The target was a histidine kinase from Eubacteriales, possibly just one domain of it. The site of interest spread across several strands, the neighbouring loops and one face of a helix, mixing hydrophobic side chains with polar and charged ones.

This was the target sequence: MPGTKKVKELMVPVSEYPVVYNTDTLKDAIKILKNHIDENKGHRSVIVLKREGTEEKIAGLLTVGDILNAIKVKTMCKDDDGDFTMSWSRFYHVGSLCNIITKVGEAISPLVTEFVQSEQDVSDAIRILMTNDINILPVFEGGKLVGIIRAIDILDYIGDLL

And this was the starting binder, a nanobody: QVQLVESGGGLVQAGGSLRLSCAASGFTFSKYQMHWYRQAPGKEREWVAAITSKGNLQHYADSVKGRFTISRDNAKNTVYLQMNSLKPEDTAVYYCNVVIFRGGLEFKNYWGQGTQVTVSA

Here is the predicted structure of the unmutated complex.
């Protein structure tokens, strides 16, 4: 291969992610993600599936940040004055227990508008990530979603070259 | 409804040129990346070129780099593929494609009907 790295070489295939369904709770997702991290698989996200009849479709990606944001938002909403409290002790005692039953589908980030093809050069992905100030891109092949390439995957590759 | 209509295909001698067009309707064209794919007889559909929503970045499969140019005109809702130095290996049906996301990673692909490009030796 001429010295150009392809997106498919650095992406994480969708098959390598742990999965949950959009109807599962944040509690379920946390358990699955914790087990995956304990097995040292390295992926700190879950693929969210959605059942439509007999088919399963990928509905989104749920990161550690998405989970924590969902819990934090619920804790903030319990404050009648709308003030954001700086105390994470409330998170430990009240908010986290209540928010754990929130459905995963409600915690997925709402929009992804940019993507790359698996056969594109990694430099193409870098340009899209930088131009749009984003950290992840879905990867397509033949019209199918096949993987995720993240800024951290690219940085890891660059680090190997140093 | 989303519609993509390709045109500009035909028969051409090796070394020749063709310009494909794809007229788009039924969505906000300027918000989305546009793609060209091709499919030769008996082969899988393969990606050829991509252009960002604003047209400021263009990307190409290795097999067509330096020979093909993708462009778009957001005022006319049209994407183009200029194909130069055509080879018999470029013979295929060429398809215009858009992926429209509906939230999270939910999406729908839309394809045109395709336009035939035939490159004779």
């Amino acid at each position: 291969m001429p010295g150009t790295k392809k997106v498919k070489e650095l992406m994480v295939p969708v098959s390598e992610y742990p999965v949950v369904y959009n109807t599962d709770t944040l509690k379920d997702a946390i358990k699955i993600l914790k087990n995956h991290i304990d097995e040292n698989k390295g992926h700190r996200s879950v693929i969210v599936l959605k059942r439509e009849g007999t088919e399963e479709k990928i509905a989104g990606l749920l990161t550690v940040g998405d989970i924590l944001n969902a819990i934090k938002v619920k804790t903030m909403c319990k404050d009648d004055d709308g003030d954001f409290t700086m105390s994470w002790s409330r998170f430990y005692h009240v908010g986290s227990l209540c928010n754990i039953i929130t459905k995963v589908g409600e915690a997925i980030s709402p929009l992804v508008t940019e993507f790359v093809q698996s056969e594109q050069d990694v430099s193409d992905a870098i340009r899209i990530l930088m131009t749009n100030d984003i950290n992840i891109l879905p990867v397509f092949e033949g019209g199918k979603l096949v993987g995720i390439i993240r800024a951290i995957d690219i940085l890891d590759y660059i680090g190997d070259l140093l | 409804q989303v519609q993509l209509v390709e045109s500009g295909g035909g028969l051409v001698q090796a070394g020749g040129s063709l310009r494909l067009s794809c007229a788009a309707s039924g969505f906000t064209f300027s918000k989305y990346q546009m793609h060209w794919y091709r499919q030769a007889p008996g082969k899988e559909r393969e990606w050829v070129a991509a252009i960002t929503s604003k047209g400021n970045l263009q990307h190409y499969a290795d097999s067509v780099k330096g020979r093909f140019t993708i462009s778009r005109d957001n005022a006319k809702n049209t994407v183009y593929l200029q194909m130069n130095s055509l080879k018999p290996e470029d013979t295929a049906v060429y398809y215009c494609n858009v992926v429209i996301f509906r939230g999270g990673l939910e999406f729908k692909n839309y394809w045109g009907q395709g336009t035939q490009v035939t490159v004779s030796a």

Residues were numbered sequentially along each chain, without an antibody numbering scheme. Keep in mind that every structure and binding effect here was computed, and none was measured. Each variant was built on and compared with the best design so far, which we will call the reference, and changes were carried forward only when predicted affinity increased.

## Variant 1: p.Gly55Asp

The first change was p.Gly55Asp, in CDR2, where the glycine had no stable contact with the target. Predicted affinity increased, and this became the reference. The aspartate rested against target Thr131, while binder Ser53 gained a hydrogen bond to target Glu114. Adding a side chain probably helped the loop settle onto the surface.

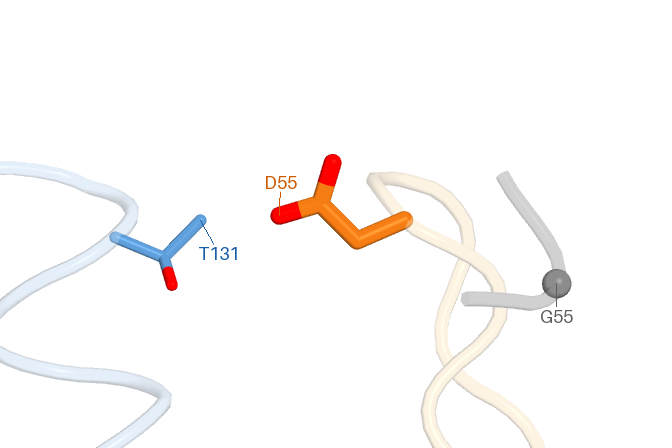
The change p.Gly55Asp beside target Thr131, with the old binder laid onto the new pose, the old residue gray, the new orange and the target blue. Each close-up shows one of several predicted models, with close polar atoms joined by dashes; the text follows the consensus of the predictions, so the two can differ.

## Variant 2: p.Gly103Arg

Over in CDR3, p.Gly103Arg replaced a glycine that grazed target Ala59 and Leu111. The predicted effect was neutral. Arginine only brushed those residues and target Gly105 and Glu106, apparently finding no firm partner.

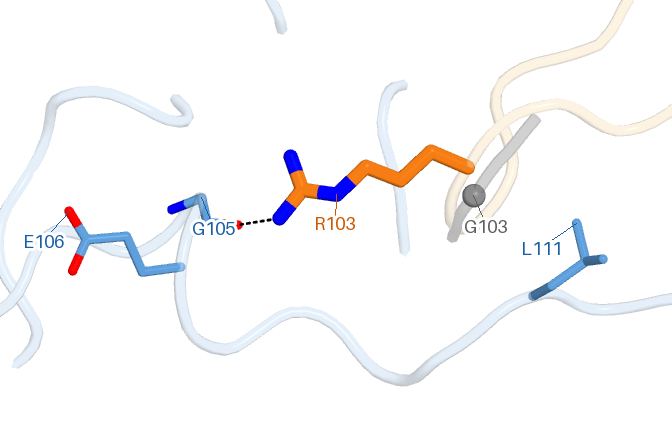
The change p.Gly103Arg near target Gly105, Glu106 and Leu111.

## Variant 3: p.Phe101Glu

In the same loop, p.Phe101Glu exchanged a ring lying among target Val112, Thr113, Phe115, Pro138 and Phe140 for an acid. Predicted affinity decreased sharply. The binder could no longer be placed reliably, so its contacts were uncertain, but a charge was probably a poor match for this largely hydrophobic patch.

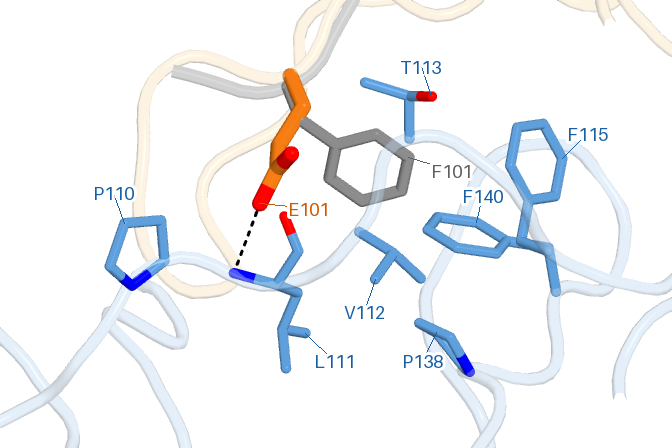
The change p.Phe101Glu among target Val112, Thr113, Phe115, Pro138 and Phe140.

## Variant 4: p.Phe107Met

Another CDR3 ring sat against target Phe140 and Leu145, and p.Phe107Met swapped it for a flexible chain. The predicted effect was strongly negative. Methionine kept Phe140 but lost Leu145, although binder His59 gained contact with target Ile128. Spanning both residues seemed to take more than hydrophobicity.

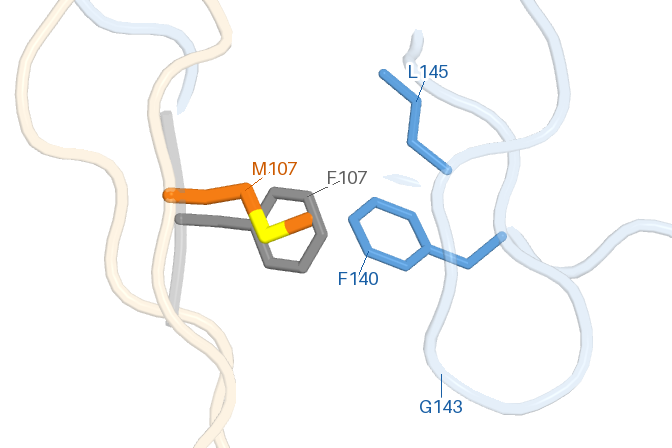
The change p.Phe107Met with target Phe140, Gly143 and Leu145.

## Variant 5: p.His59Lys

Back in CDR2, p.His59Lys replaced a histidine that touched target Gln120 and Asp124 and hydrogen-bonded to the latter. Predicted affinity decreased. Lysine still touched both, but lost the hydrogen bond and formed no salt bridge. Placement of the donor may have mattered more than positive charge.

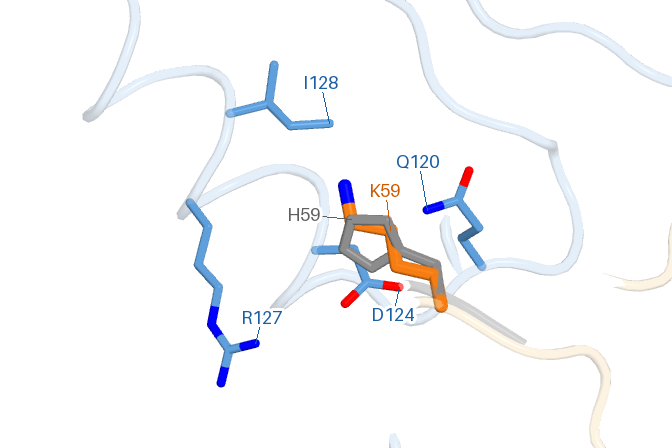
The change p.His59Lys with target Gln120, Asp124, Arg127 and Ile128.

## Variant 6: p.Leu57Phe

Nearby, p.Leu57Phe enlarged a side chain leaning on target Arg127, in the helix. Predicted affinity held steady. The ring met the same arginine, binder Asp55 gained a salt bridge to it, and binder Leu105 lost contact with target Leu61. These shifts may have balanced out.

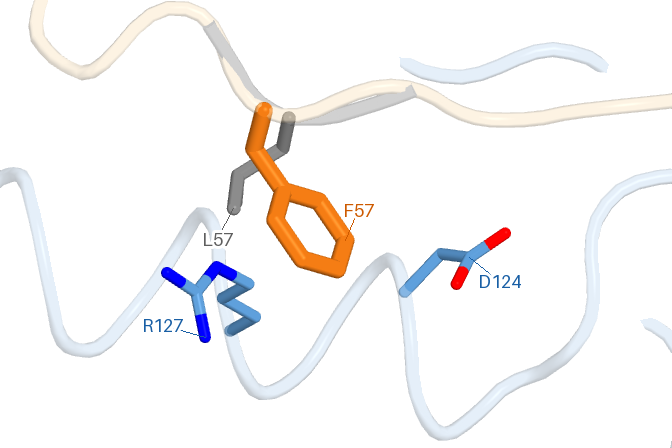
The change p.Leu57Phe beside target Asp124 and Arg127.

## Variant 7: p.Phe107Tyr and p.Lys108Asp

Two CDR3 changes came together: p.Phe107Tyr, at the ring contacting target Phe140 and Leu145, and p.Lys108Asp, at a residue with no lasting target contact. The predicted effect was positive, and both entered the reference.

Tyrosine preserved the ring's contacts and added a hydrogen bond to the backbone of target Leu145. Binder Asp108 found no partner, and binder Leu105 lost target Leu61. The new hydrogen bond offered a plausible explanation, but neither change was tested alone, so we cannot assign the credit.

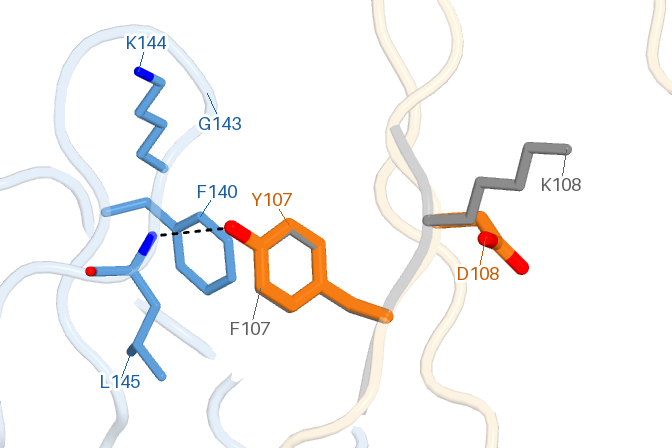
The changes p.Phe107Tyr and p.Lys108Asp with target Phe140, Gly143, Lys144 and Leu145.

## Variant 8: p.Gly104Leu

Next, p.Gly104Leu added bulk where CDR3 skimmed target Ala59, Gly60 and the loop from Ile108 to Val112. A large decrease in predicted affinity followed. Leucine reached target Leu61 and Val112, but binder Leu105 lost its backbone hydrogen bond with target Ala59. Glycine's small size or flexibility probably allowed the two backbones to meet.

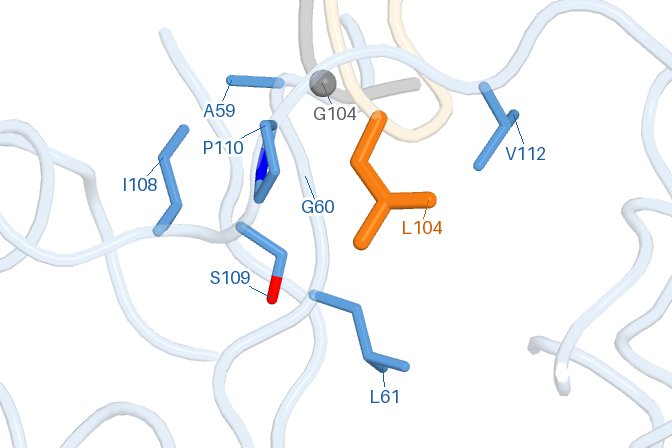
The change p.Gly104Leu near target Ala59, Gly60, Leu61 and Val112.

## Variant 9: p.Asn109Ala

Further along CDR3, p.Asn109Ala trimmed an asparagine that touched target Gly143 and hydrogen-bonded to its backbone. Predicted affinity was essentially unchanged. Alanine kept the contact without the bond, suggesting that the bond contributed little.

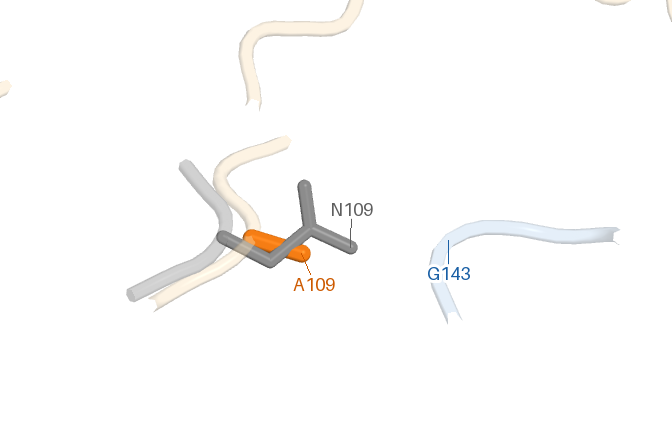
The change p.Asn109Ala beside target Gly143.

## Variant 10: p.Met34Phe

In CDR1, p.Met34Phe altered a residue with no consistent target contact. The predicted effect was negligible. Phenylalanine made none either, probably because this position usually faces the nanobody's core.

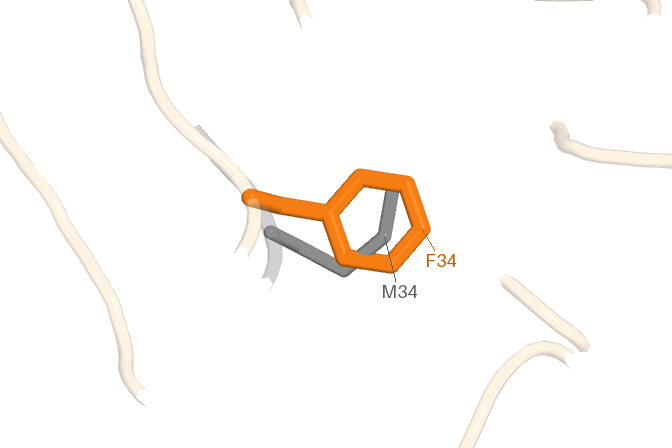
The change p.Met34Phe, with no target residue close enough to be drawn.

## Variant 11: p.Ser53Ile

With p.Ser53Ile, CDR2 gave up a serine that hydrogen-bonded to target Glu114. Predicted affinity increased, making this the reference.

Isoleucine lay against target Thr113 and Glu114 and bonded to Glu114 through its own backbone. Binder Lys54 gained a similar bond to Glu114, a hydrogen bond to the backbone of target Thr131, and contact with target Asn132. This closer fit apparently outweighed the loss of hydrogen bonds from binder His59 to target Asp124 and from binder Asn109 to target Gly143.

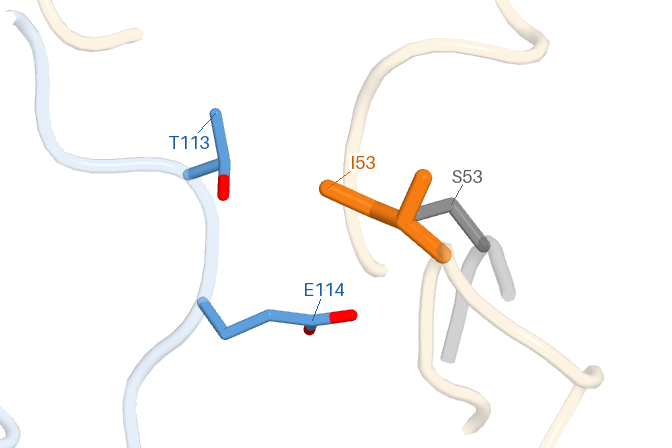
The change p.Ser53Ile with target Thr113 and Glu114.

## Variant 12: p.Leu57Phe and p.Gly103Val

Here p.Leu57Phe returned alongside p.Gly103Val. The leucine now contacted target Arg127 and Ile128, while the glycine lightly touched target Ala59 and Leu111. Together, their predicted effect was negative.

Phenylalanine kept only Arg127, and valine merely brushed Ala59. Binder Lys54 and Asp55 lost their packing against target Asn132 and Thr131, respectively. Binder His59 traded a hydrogen bond to target Gln120 for one to Asp124, and binder Asn109 regained its bond. CDR2 may have fitted the helix less well, but either change could have been responsible, since p.Leu57Phe had been tested alone only on an earlier reference.

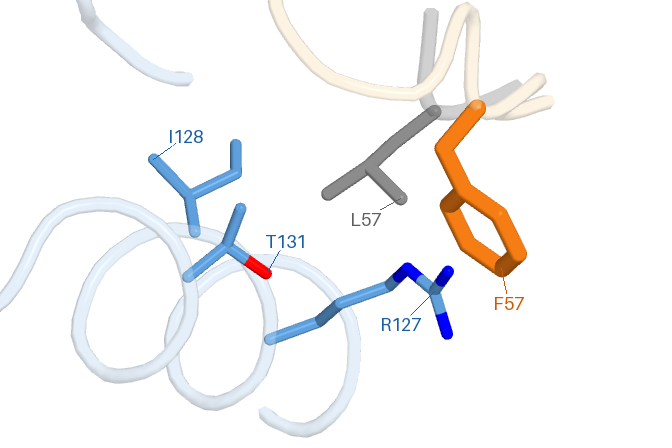
The change p.Leu57Phe with target Arg127, Ile128 and Thr131.

## Variant 13: p.Val99Gly

Near the start of CDR3, p.Val99Gly removed a side chain nestled against target Phe115 and Phe140. Predicted affinity decreased steeply. Glycine made no stable contact, binder Tyr107 lost both its packing and its bond with target Leu145, and binder His35 lost its hydrogen bond to target Gln117. The valine likely supported the surrounding interface as well as filling space.

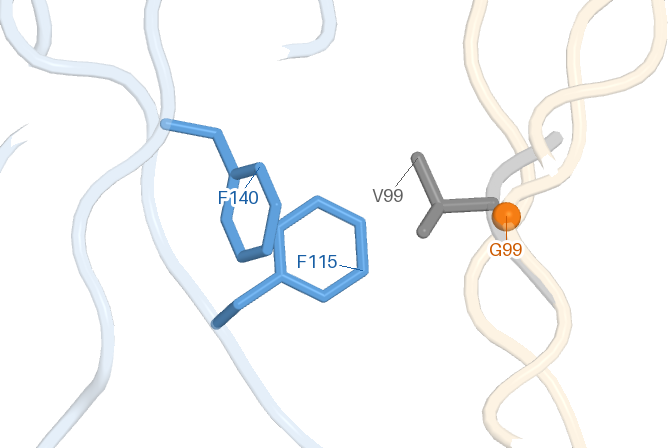
The change p.Val99Gly beside target Phe115 and Phe140.

## Variant 14: p.Gln33Tyr

The CDR1 change p.Gln33Tyr replaced a glutamine that touched target Phe115 and hydrogen-bonded to its backbone and to target Glu114. This had a large negative predicted effect. Tyrosine contacted both residues and bonded to Glu114, but missed the Phe115 backbone. Binder Thr52 and Ile53 lost contacts, while binder Trp47 and His59 gained some. The bulky ring may have pushed part of CDR2 out of position.

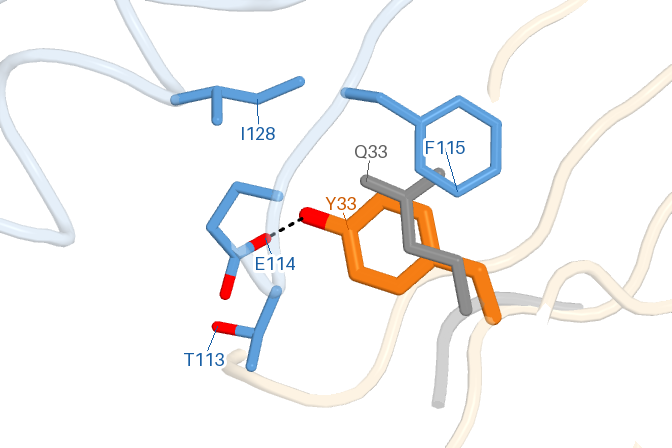
The change p.Gln33Tyr with target Thr113, Glu114, Phe115 and Ile128.

## Variant 15: p.Ile53Val

Then p.Ile53Val shortened the CDR2 side chain lying on target Thr113 and Glu114. Predicted affinity stayed about level. Valine lost Thr113 but retained the packing and backbone hydrogen bond with Glu114, which was probably the more important partner.

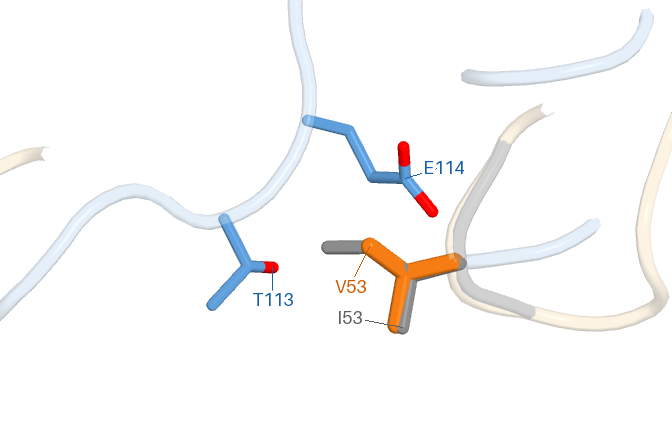
The change p.Ile53Val beside target Thr113 and Glu114.

## Variant 16: p.Tyr107Leu

In CDR3, p.Tyr107Leu replaced the tyrosine that spanned target Phe140 and Leu145 and bonded to the latter's backbone. The decrease in predicted affinity was large. Like methionine earlier, leucine reached only Phe140, strengthening the inference that this position needed an aromatic ring.

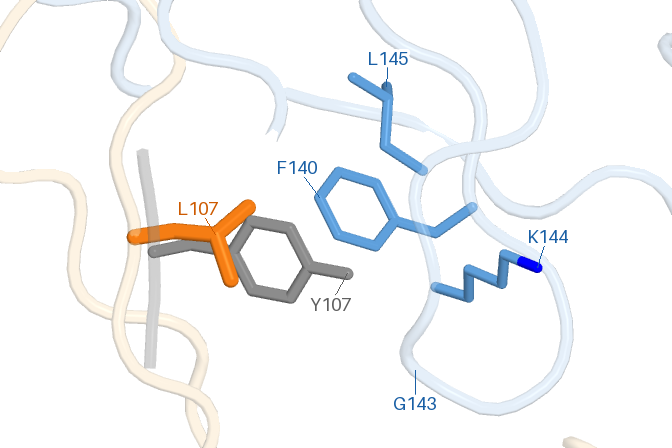
The change p.Tyr107Leu with target Phe140, Gly143, Lys144 and Leu145.

## Variant 17: p.Glu106Asp

Next door, p.Glu106Asp shortened an acid that formed a salt bridge with target Lys50, touched target Ala59 and lay near the like charge of target Glu52. The predicted effect was neutral. Aspartate, still near Glu52, paired with target Lys50 and Lys57 and made a backbone hydrogen bond with Ala59. However, binder Arg102 now sat near both lysines, and that repulsion may have offset the gains.

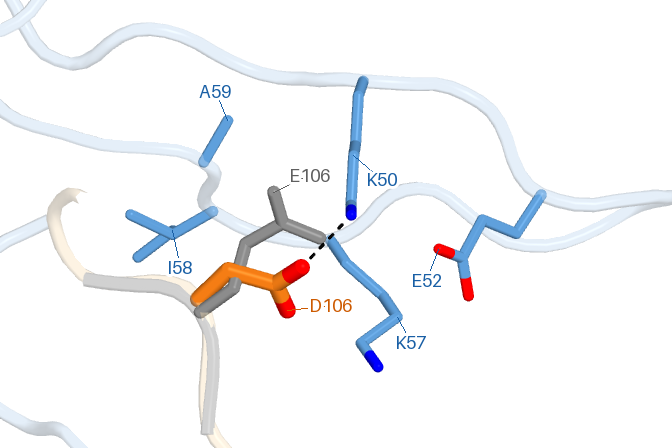
The change p.Glu106Asp with target Lys50, Glu52, Lys57, Ile58 and Ala59.

## What the predictions favored

The best design was variant 11, carrying p.Ser53Ile, p.Gly55Asp, p.Phe107Tyr and p.Lys108Asp. Its predicted affinity was far above that of the starting nanobody, and its interface was modelled with confidence.

This was its sequence: QVQLVESGGGLVQAGGSLRLSCAASGFTFSKYQMHWYRQAPGKEREWVAAITIKDNLQHYADSVKGRFTISRDNAKNTVYLQMNSLKPEDTAVYYCNVVIFRGGLEYDNYWGQGTQVTVSA

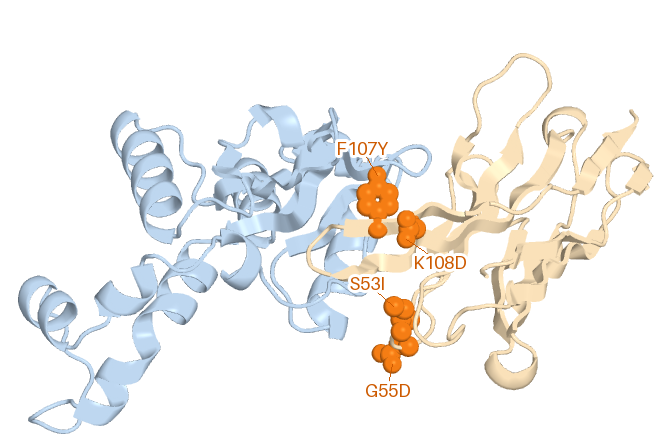
The whole final complex, with the target pale blue, the binder pale orange and side chains differing from the start as orange spheres.

So what did this target want from a binder? In CDR3, the predictions favored hydrophobic cover for target Val112, Phe115, Phe140 and Leu145: valine at binder position 99, phenylalanine at 101 and an aromatic ring at 107, best as tyrosine accompanied by Asp108. They also favored glycine at 104, beside the backbone bond between binder Leu105 and target Ala59.

Around target Glu114 and the helix, they favored binder Gln33 and His59 for hydrogen bonding, a branched hydrophobic residue at 53, and aspartate over glycine at 55. Binder positions 34, 57, 103, 106 and 109 tolerated the single changes tried, though the paired changes at 57 and 103 lowered predicted affinity.

The changes to avoid, by these predictions, were an acid at 101, loss of the side chain at 99 or the ring at 107, lysine at 59, and added bulk at 33 or 104, where new packing came at the cost of hydrogen bonds to the target's backbone.